# Redesigning a nanobody against an arabinanase-domain protein

The starting design is a 113-residue nanobody against an extracellular endo-alpha-(1->5)-L-arabinanase C-terminal domain-containing protein from Sphingobacteriales bacterium UPWRP_1. All structures and outcomes here are a model's predictions, not laboratory measurements.

Target: MRNSSYILIIAMLFLSFTACNKGTDKIAGSWERFDDESSGTVVKVEKVGDAFEGKITHASGNLAELGFEEGDVKWKEIAPDTNEKKRYSGKDLVKAIDNNNQVAKTEYVDIYFEFLSNDIMQVLDSSGAQGGTSRPQKWRRIN

Starting nanobody: QVQLVESGGGLVQPGRSLRLSCAASGYSIRLLPAAWYRQAPGKQRELVASIGSRGTADYADSVKGRFTISRDNGKNTVYLQMNSLKPEDTAVYYCNVDNSRYWGQGTQVTVSS

In silico complex, binder last:
Amino acid sequence: MRNSSYILIIAMLFLSFTACNKGTDKIAGSWERFDDESSGTVVKVEKVGDAFEGKITHASGNLAELGFEEGDVKWKEIAPDTNEKKRYSGKDLVKAIDNNNQVAKTEYVDIYFEFLSNDIMQVLDSSGAQGGTSRPQKWRRIN
Amino acid sequence: QVQLVESGGGLVQPGRSLRLSCAASGYSIRLLPAAWYRQAPGKQRELVASIGSRGTADYADSVKGRFTISRDNGKNTVYLQMNSLKPEDTAVYYCNVDNSRYWGQGTQVTVSS
């Protein structure tokens, strides 16, 4: 007969310790795209060297159709912005397709991350980060 | 490699209409959001209208009911129909694709008596 009470107590303690291992920076964790045609895409952000990287763990909607796959480094060189300390800067992977739905161009472009709350952030291009009008990407924390 | 060419601008009298076109080449824009921005002298570039890849449109309050954004993915083209033009609509109009990543060089719209 299994000792279910002992197993449950140990599992709860391990879950607590696992939650404490999410990293020390608020940018770390899993982020889900929402409120547009790429909703449901998930990027996991982890420390890599002195910066952070975001790897796709699930591609959905238009990002999936653009050829983004699990393991793609969607965000790299994420670090506190030297010009605006309340935001992060980084690079975002962009893909374009041809008329045969084949990826014809990939490149990294400058972006900025601004937190609306602990669990919601926007990703902006340089125009939006400088106070201009821009359509942000919206991301929510899911762990 | 996404090249955007705007056309359709010009000088018109108040109350008239213009239709702007933004032809994309090099790559398909069918999966990308698109928008029209404008910039008057001495002002920041402002969003006029945006359209998602599946056709959902949104508009600045100053143009609602007068302007219509649309797209034709078979022609790889984005349009802005501008009706009931006013002098305050005078600006350079820019096509944008993929959340401010690709920009055309702009087309001048002047609304003047």

Numbering is sequential along each chain, not by an antibody scheme. The binder's CDR1 lies against the target's Asn62–Leu66 helix and the strand carrying Ala96 and Ile97. CDR2 meets target Glu37 and Arg135, while CDR3 reaches Val94 and Asp125. Each round alters the template, the best design so far.

## Round 1: G52P

If we introduce G52P, should we expect the binder to improve?

Result: No, expect no meaningful change. Glycine and proline both merely graze target Glu37 from CDR2. The stiffer backbone seems tolerated, although binder Leu32 and Arg54 lose some packing.

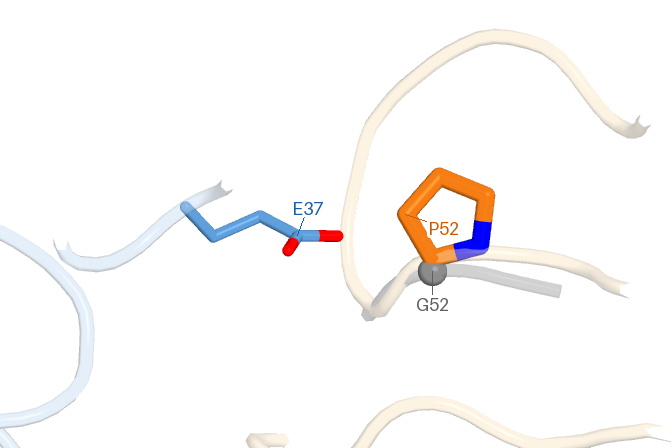
G52P beside target Glu37, with the old residue gray, the new orange and the target blue. Each close-up shows one of several predicted models, with close polar atoms joined by dashes; the text follows the consensus of the predictions, so the two can differ.

## Round 2: S50T

Is predicted binding worse or better with S50T?

Result: Neither. In CDR2, serine rests against target Arg135, whereas threonine only brushes it in a shifted pose. The extra methyl brings no evident benefit.

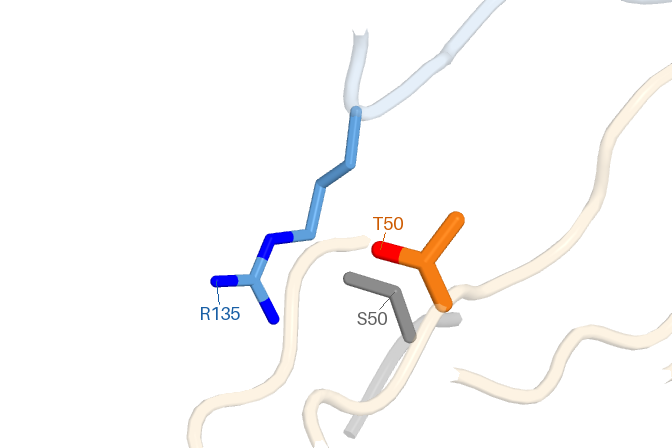
S50T with target Arg135.

## Round 3: Y27F/R30V

Will Y27F/R30V let the binder engage the target more strongly?

Result: No, about as strongly, the model predicts. In CDR1, Tyr27 lies against target Ala96, Ile97, Ala104 and Lys105; phenylalanine keeps only Ala96. Valine forfeits Arg30's salt bridge to target Glu65 and hydrogen bond to Asn101. The binder repositions, and new contacts, including a bridge from its Asp58 to target Arg135, may compensate.

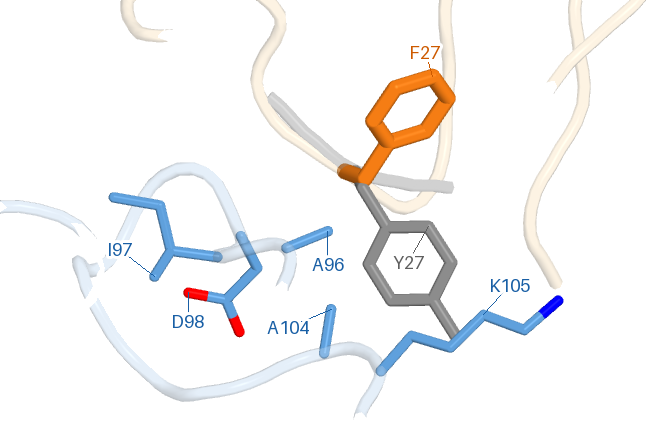
Y27F with target Ala96, Ile97, Ala104 and Lys105.

## Round 4: L31T

Should we expect L31T to improve the binder?

Result: No, expect a steep decline. CDR1's Leu31 nestles among target Asn62, Glu65, Leu66 and Ile97, its backbone hydrogen-bonding to Asn62. With threonine, no reliable binding arrangement emerges, perhaps because it is too short and polar for this partly hydrophobic niche.

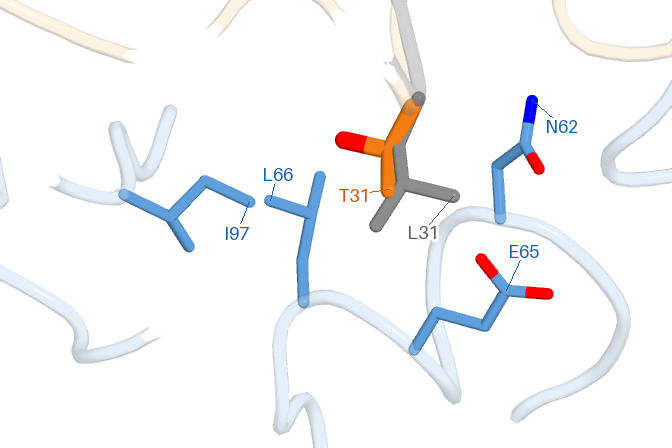
L31T among target Asn62, Glu65, Leu66 and Ile97.

## Round 5: L31Q

Does L31Q make predicted binding worse or better?

Result: Much worse. The model again cannot place the binder confidently. Glutamine has ample reach, but its amide probably makes a poor partner for target Leu66 and Ile97.

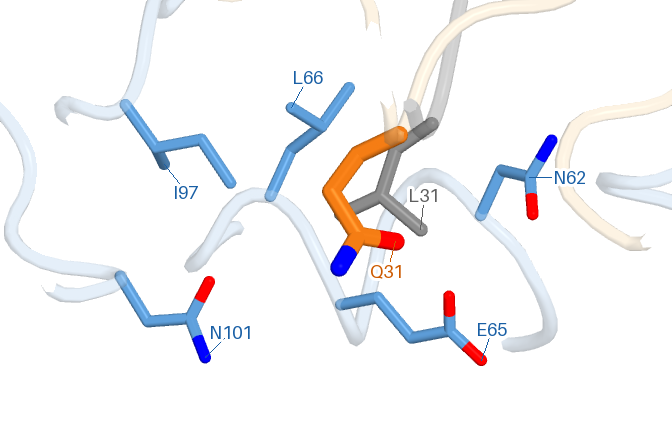
L31Q among target Asn62, Glu65, Leu66 and Ile97.

## Round 6: L32F

Is L32F predicted to make the binder engage more strongly?

Result: Yes, more strongly, and it becomes the template. Both side chains lean on target Leu66 from CDR1, but the larger ring comes with a shifted pose. Binder Pro33 now meets target Arg135, and framework Tyr37 hydrogen-bonds to the backbone of target Gly132 and Ser134, while binder Leu47 leaves Thr133. This reseating may explain the gain.

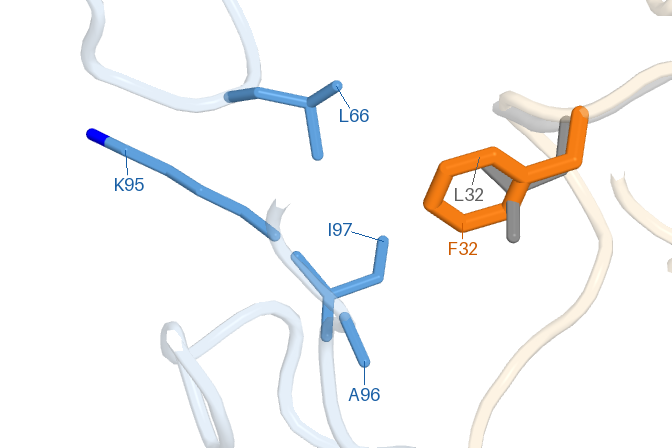
L32F with target Leu66, Lys95, Ala96 and Ile97.

## Round 7: L31F

If we add L31F, should we expect an improvement?

Result: No, expect a sharp decline. Leucine's fit against target Leu66 and Ile97 gives way to no dependable placement. Phenylalanine is hydrophobic too, so shape probably also matters.

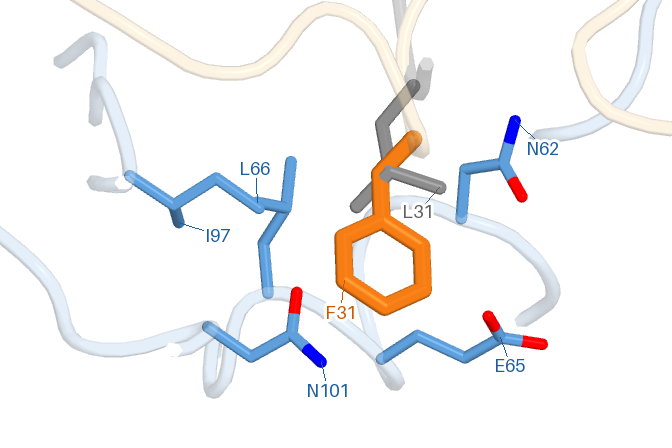
L31F among target Asn62, Glu65, Leu66 and Ile97.

## Round 8: S50D

Is modelled binding worse or better with S50D?

Result: Essentially unchanged. Serine's hydrogen bond to target Arg135 becomes a salt bridge, and aspartate also touches Ser134. However, binder Asp58 loses the bridge it makes to Arg135 in this template, so one charge pair apparently substitutes for another.

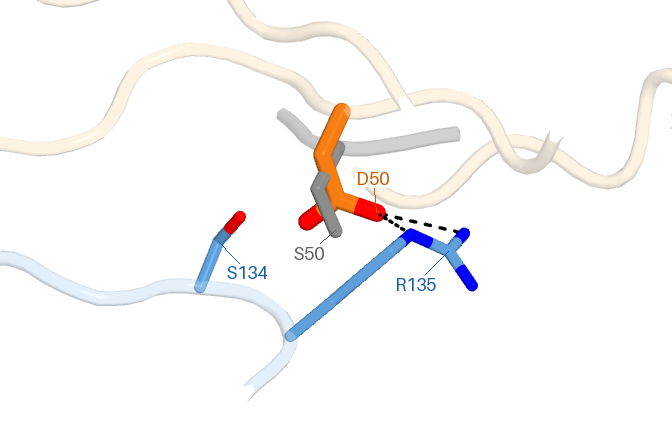
S50D with target Ser134 and Arg135.

## Round 9: S28K

Will S28K strengthen predicted engagement?

Result: No, it weakens it greatly. Lysine preserves this CDR1 position's backbone hydrogen bond with target Ile97 and reaches target Asp98 and Asn99. But binder Tyr27 leaves target Ala104 and Lys105, Tyr37 loses its bond to Gly132, and binder Arg101 approaches the like-charged Lys105. The long side chain may disturb the seating.

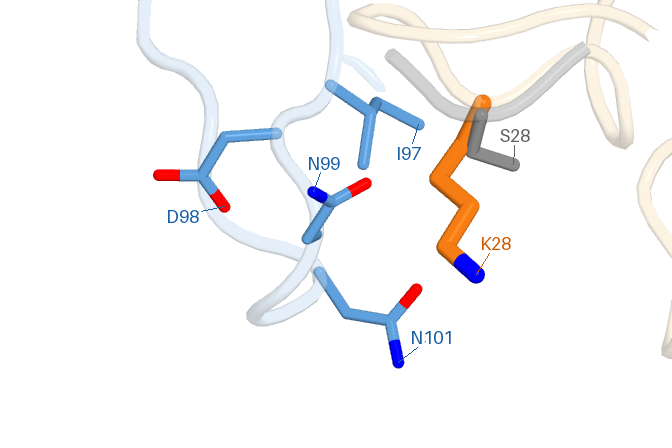
S28K with target Ile97, Asp98 and Asn99.

## Round 10: S28N/N99Y

Should we expect improvement from S28N/N99Y?

Result: No, expect a decline. Asn28 keeps the bond with target Ile97 and adds one to target Asp98's backbone. In CDR3, tyrosine trades asparagine's hydrogen bonds with target Ser134 and Arg135 for one with Asp36. The pose moves, costing binder Tyr27 and Leu31 some packing. Either replacement could be responsible.

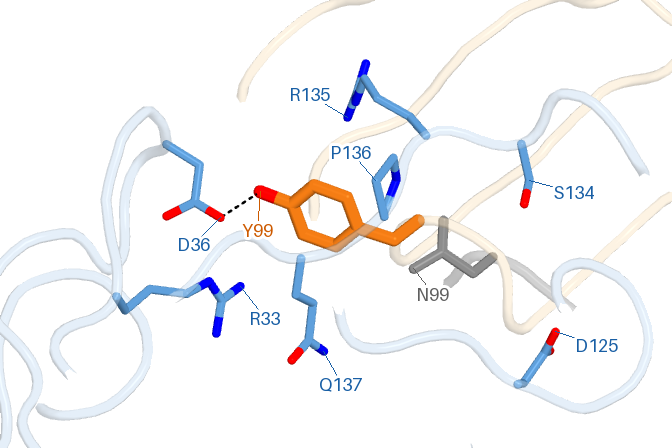
N99Y with target Asp36, Ser134, Arg135 and Gln137.

## Round 11: I51L

Is predicted binding worse or better with I51L?

Result: Far worse. CDR2's Ile51 only skims target Arg135, and leucine makes no lasting contact, so direct contacts explain little. Binder Tyr37 loses both bonds to the target backbone, hinting that isoleucine supports the nanobody's shape.

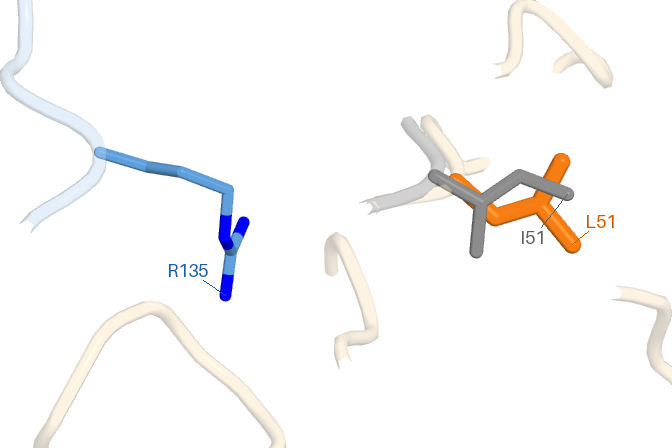
I51L near target Arg135.

## Round 12: S50E/R54K

Will S50E/R54K let the binder engage more strongly?

Result: No, less strongly in the prediction. Glu50 touches target Arg135 without serine's hydrogen bond or a salt bridge, and binder Asp58's bridge disappears. Also in CDR2, lysine loses Arg54's packing and backbone hydrogen bond to target Glu37. The two effects cannot be separated.

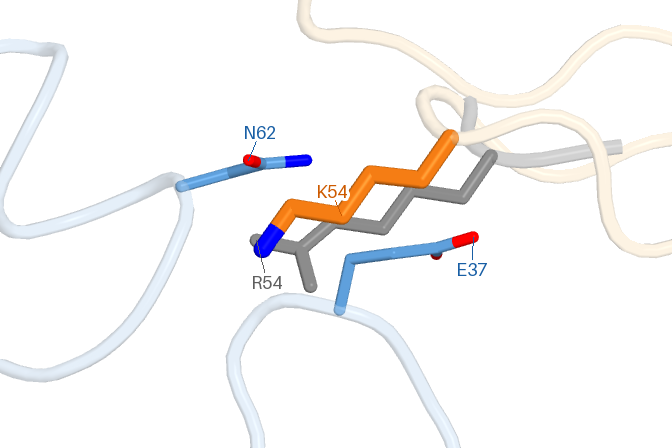
R54K with target Glu37 and Asn62.

## Round 13: D58I

If we introduce D58I, should we expect a better binder?

Result: No, expect a large decline. Isoleucine cannot reproduce this CDR2 aspartate's salt bridge to target Arg135. Binder Pro33 and Tyr37 also lose their hold on that loop. Unlike in round 8, no other acid takes over, which may explain the difference.

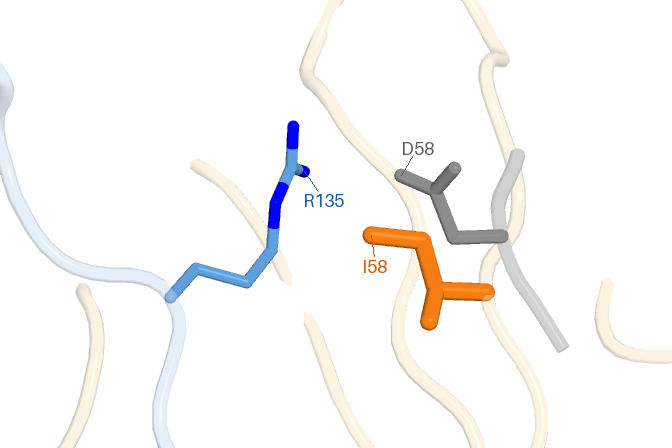
D58I near target Arg135.

## Round 14: S50D/D98I

Is predicted binding worse or better with S50D/D98I?

Result: Better, and both replacements enter the template. Asp50 again takes over the Arg135 bridge from binder Asp58. CDR3's Asp98 has no steady target contact, whereas isoleucine lightly touches target Val94 and Ala96. Since S50D alone is neutral, removing a charge beside this hydrophobic patch plausibly helps, though D98I is never tested alone.

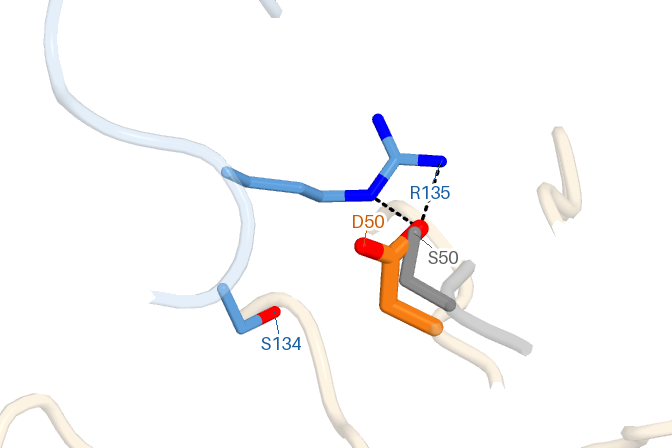
S50D with target Ser134 and Arg135.

## Round 15: Y27I/L31I

Will Y27I/L31I strengthen modelled engagement?

Result: No, it becomes far weaker. Ile27 exchanges tyrosine's packing against target Ala96 for glancing contacts. Ile31 retains the backbone bond to target Asn62 but no longer packs against it. Branching near the backbone may fit poorly at either position.

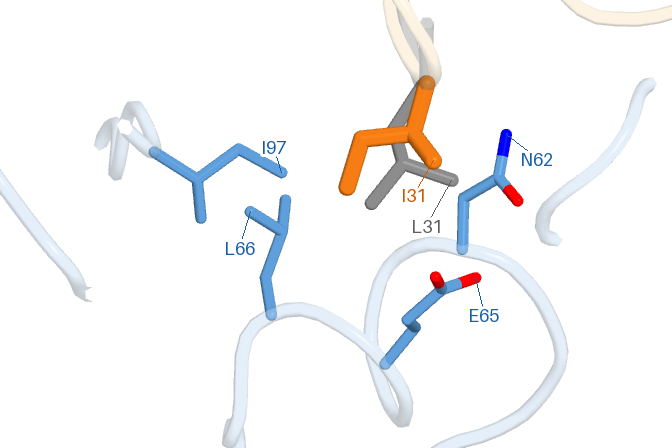
L31I among target Asn62, Glu65, Leu66 and Ile97.

## Round 16: L31F/A34V

Should we expect L31F/A34V to improve the binder?

Result: No, expect a decline. Phe31 keeps leucine's contacts, and neither alanine nor valine at CDR1 position 34 steadily touches the target. However, binder Arg30 loses its bridge to target Glu65, and Tyr37 its bond to Ser134.

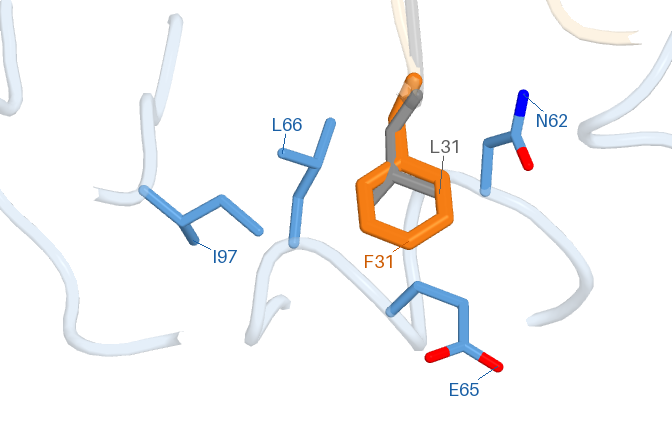
L31F among target Asn62, Glu65, Leu66 and Ile97.

## Round 17: L31F

On the current template, is predicted binding worse or better with L31F alone?

Result: Worse. Leucine's contacts persist, yet the Arg30 bridge to target Glu65 again breaks, so A34V is not needed for that loss. The ring may crowd the helix, though this template tolerates it better than round 7's.

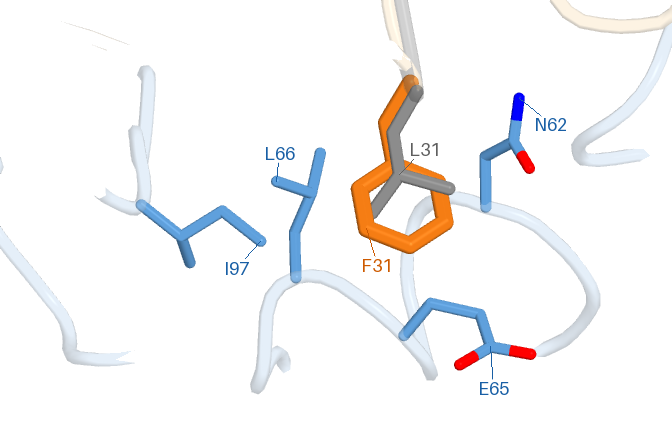
L31F with target Asn62, Glu65, Leu66 and Ile97.

## The final design

The best design, from round 14, carries L32F/S50D/D98I. It is predicted to be far better than the start, with moderate confidence in its interface.

Final nanobody: QVQLVESGGGLVQPGRSLRLSCAASGYSIRLFPAAWYRQAPGKQRELVADIGSRGTADYADSVKGRFTISRDNGKNTVYLQMNSLKPEDTAVYYCNVINSRYWGQGTQVTVSS

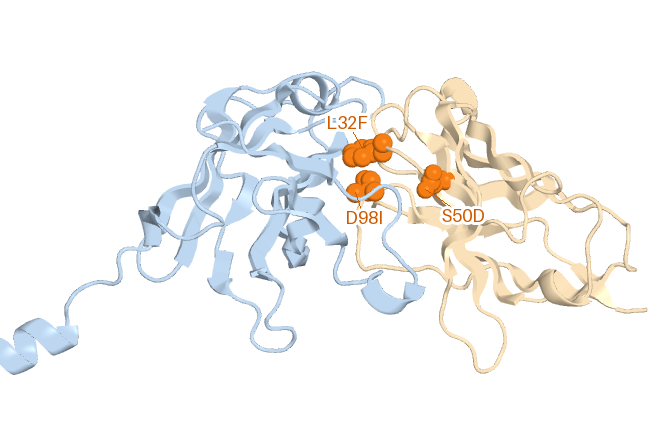
The final complex, with the target pale blue, the binder pale orange and the changed side chains as orange spheres.

## What this target wants

The predictions favor a hydrophobic CDR1 anchor: Leu31 against target Leu66 and Ile97, and Phe32 against Leu66 and Ala96. Small Ser28 pairs with Ile97's backbone, and an aromatic ring seems to suit position 27. Binder Ile98 near target Val94 and Ala96 looks helpful alongside Asp50.

They also favor an aspartate, at binder position 50 or 58, facing target Arg135, with Tyr37 holding the neighboring target backbone. Binder Arg30 pairs with target Glu65, though its loss can be offset, and Ser53 and Arg54 bond to Glu37 through their backbones.

The predictions argue against polar or bulkier replacements for Leu31, lysine at 28, leucine at 51, and removing Arg135's acidic partner without supplying another.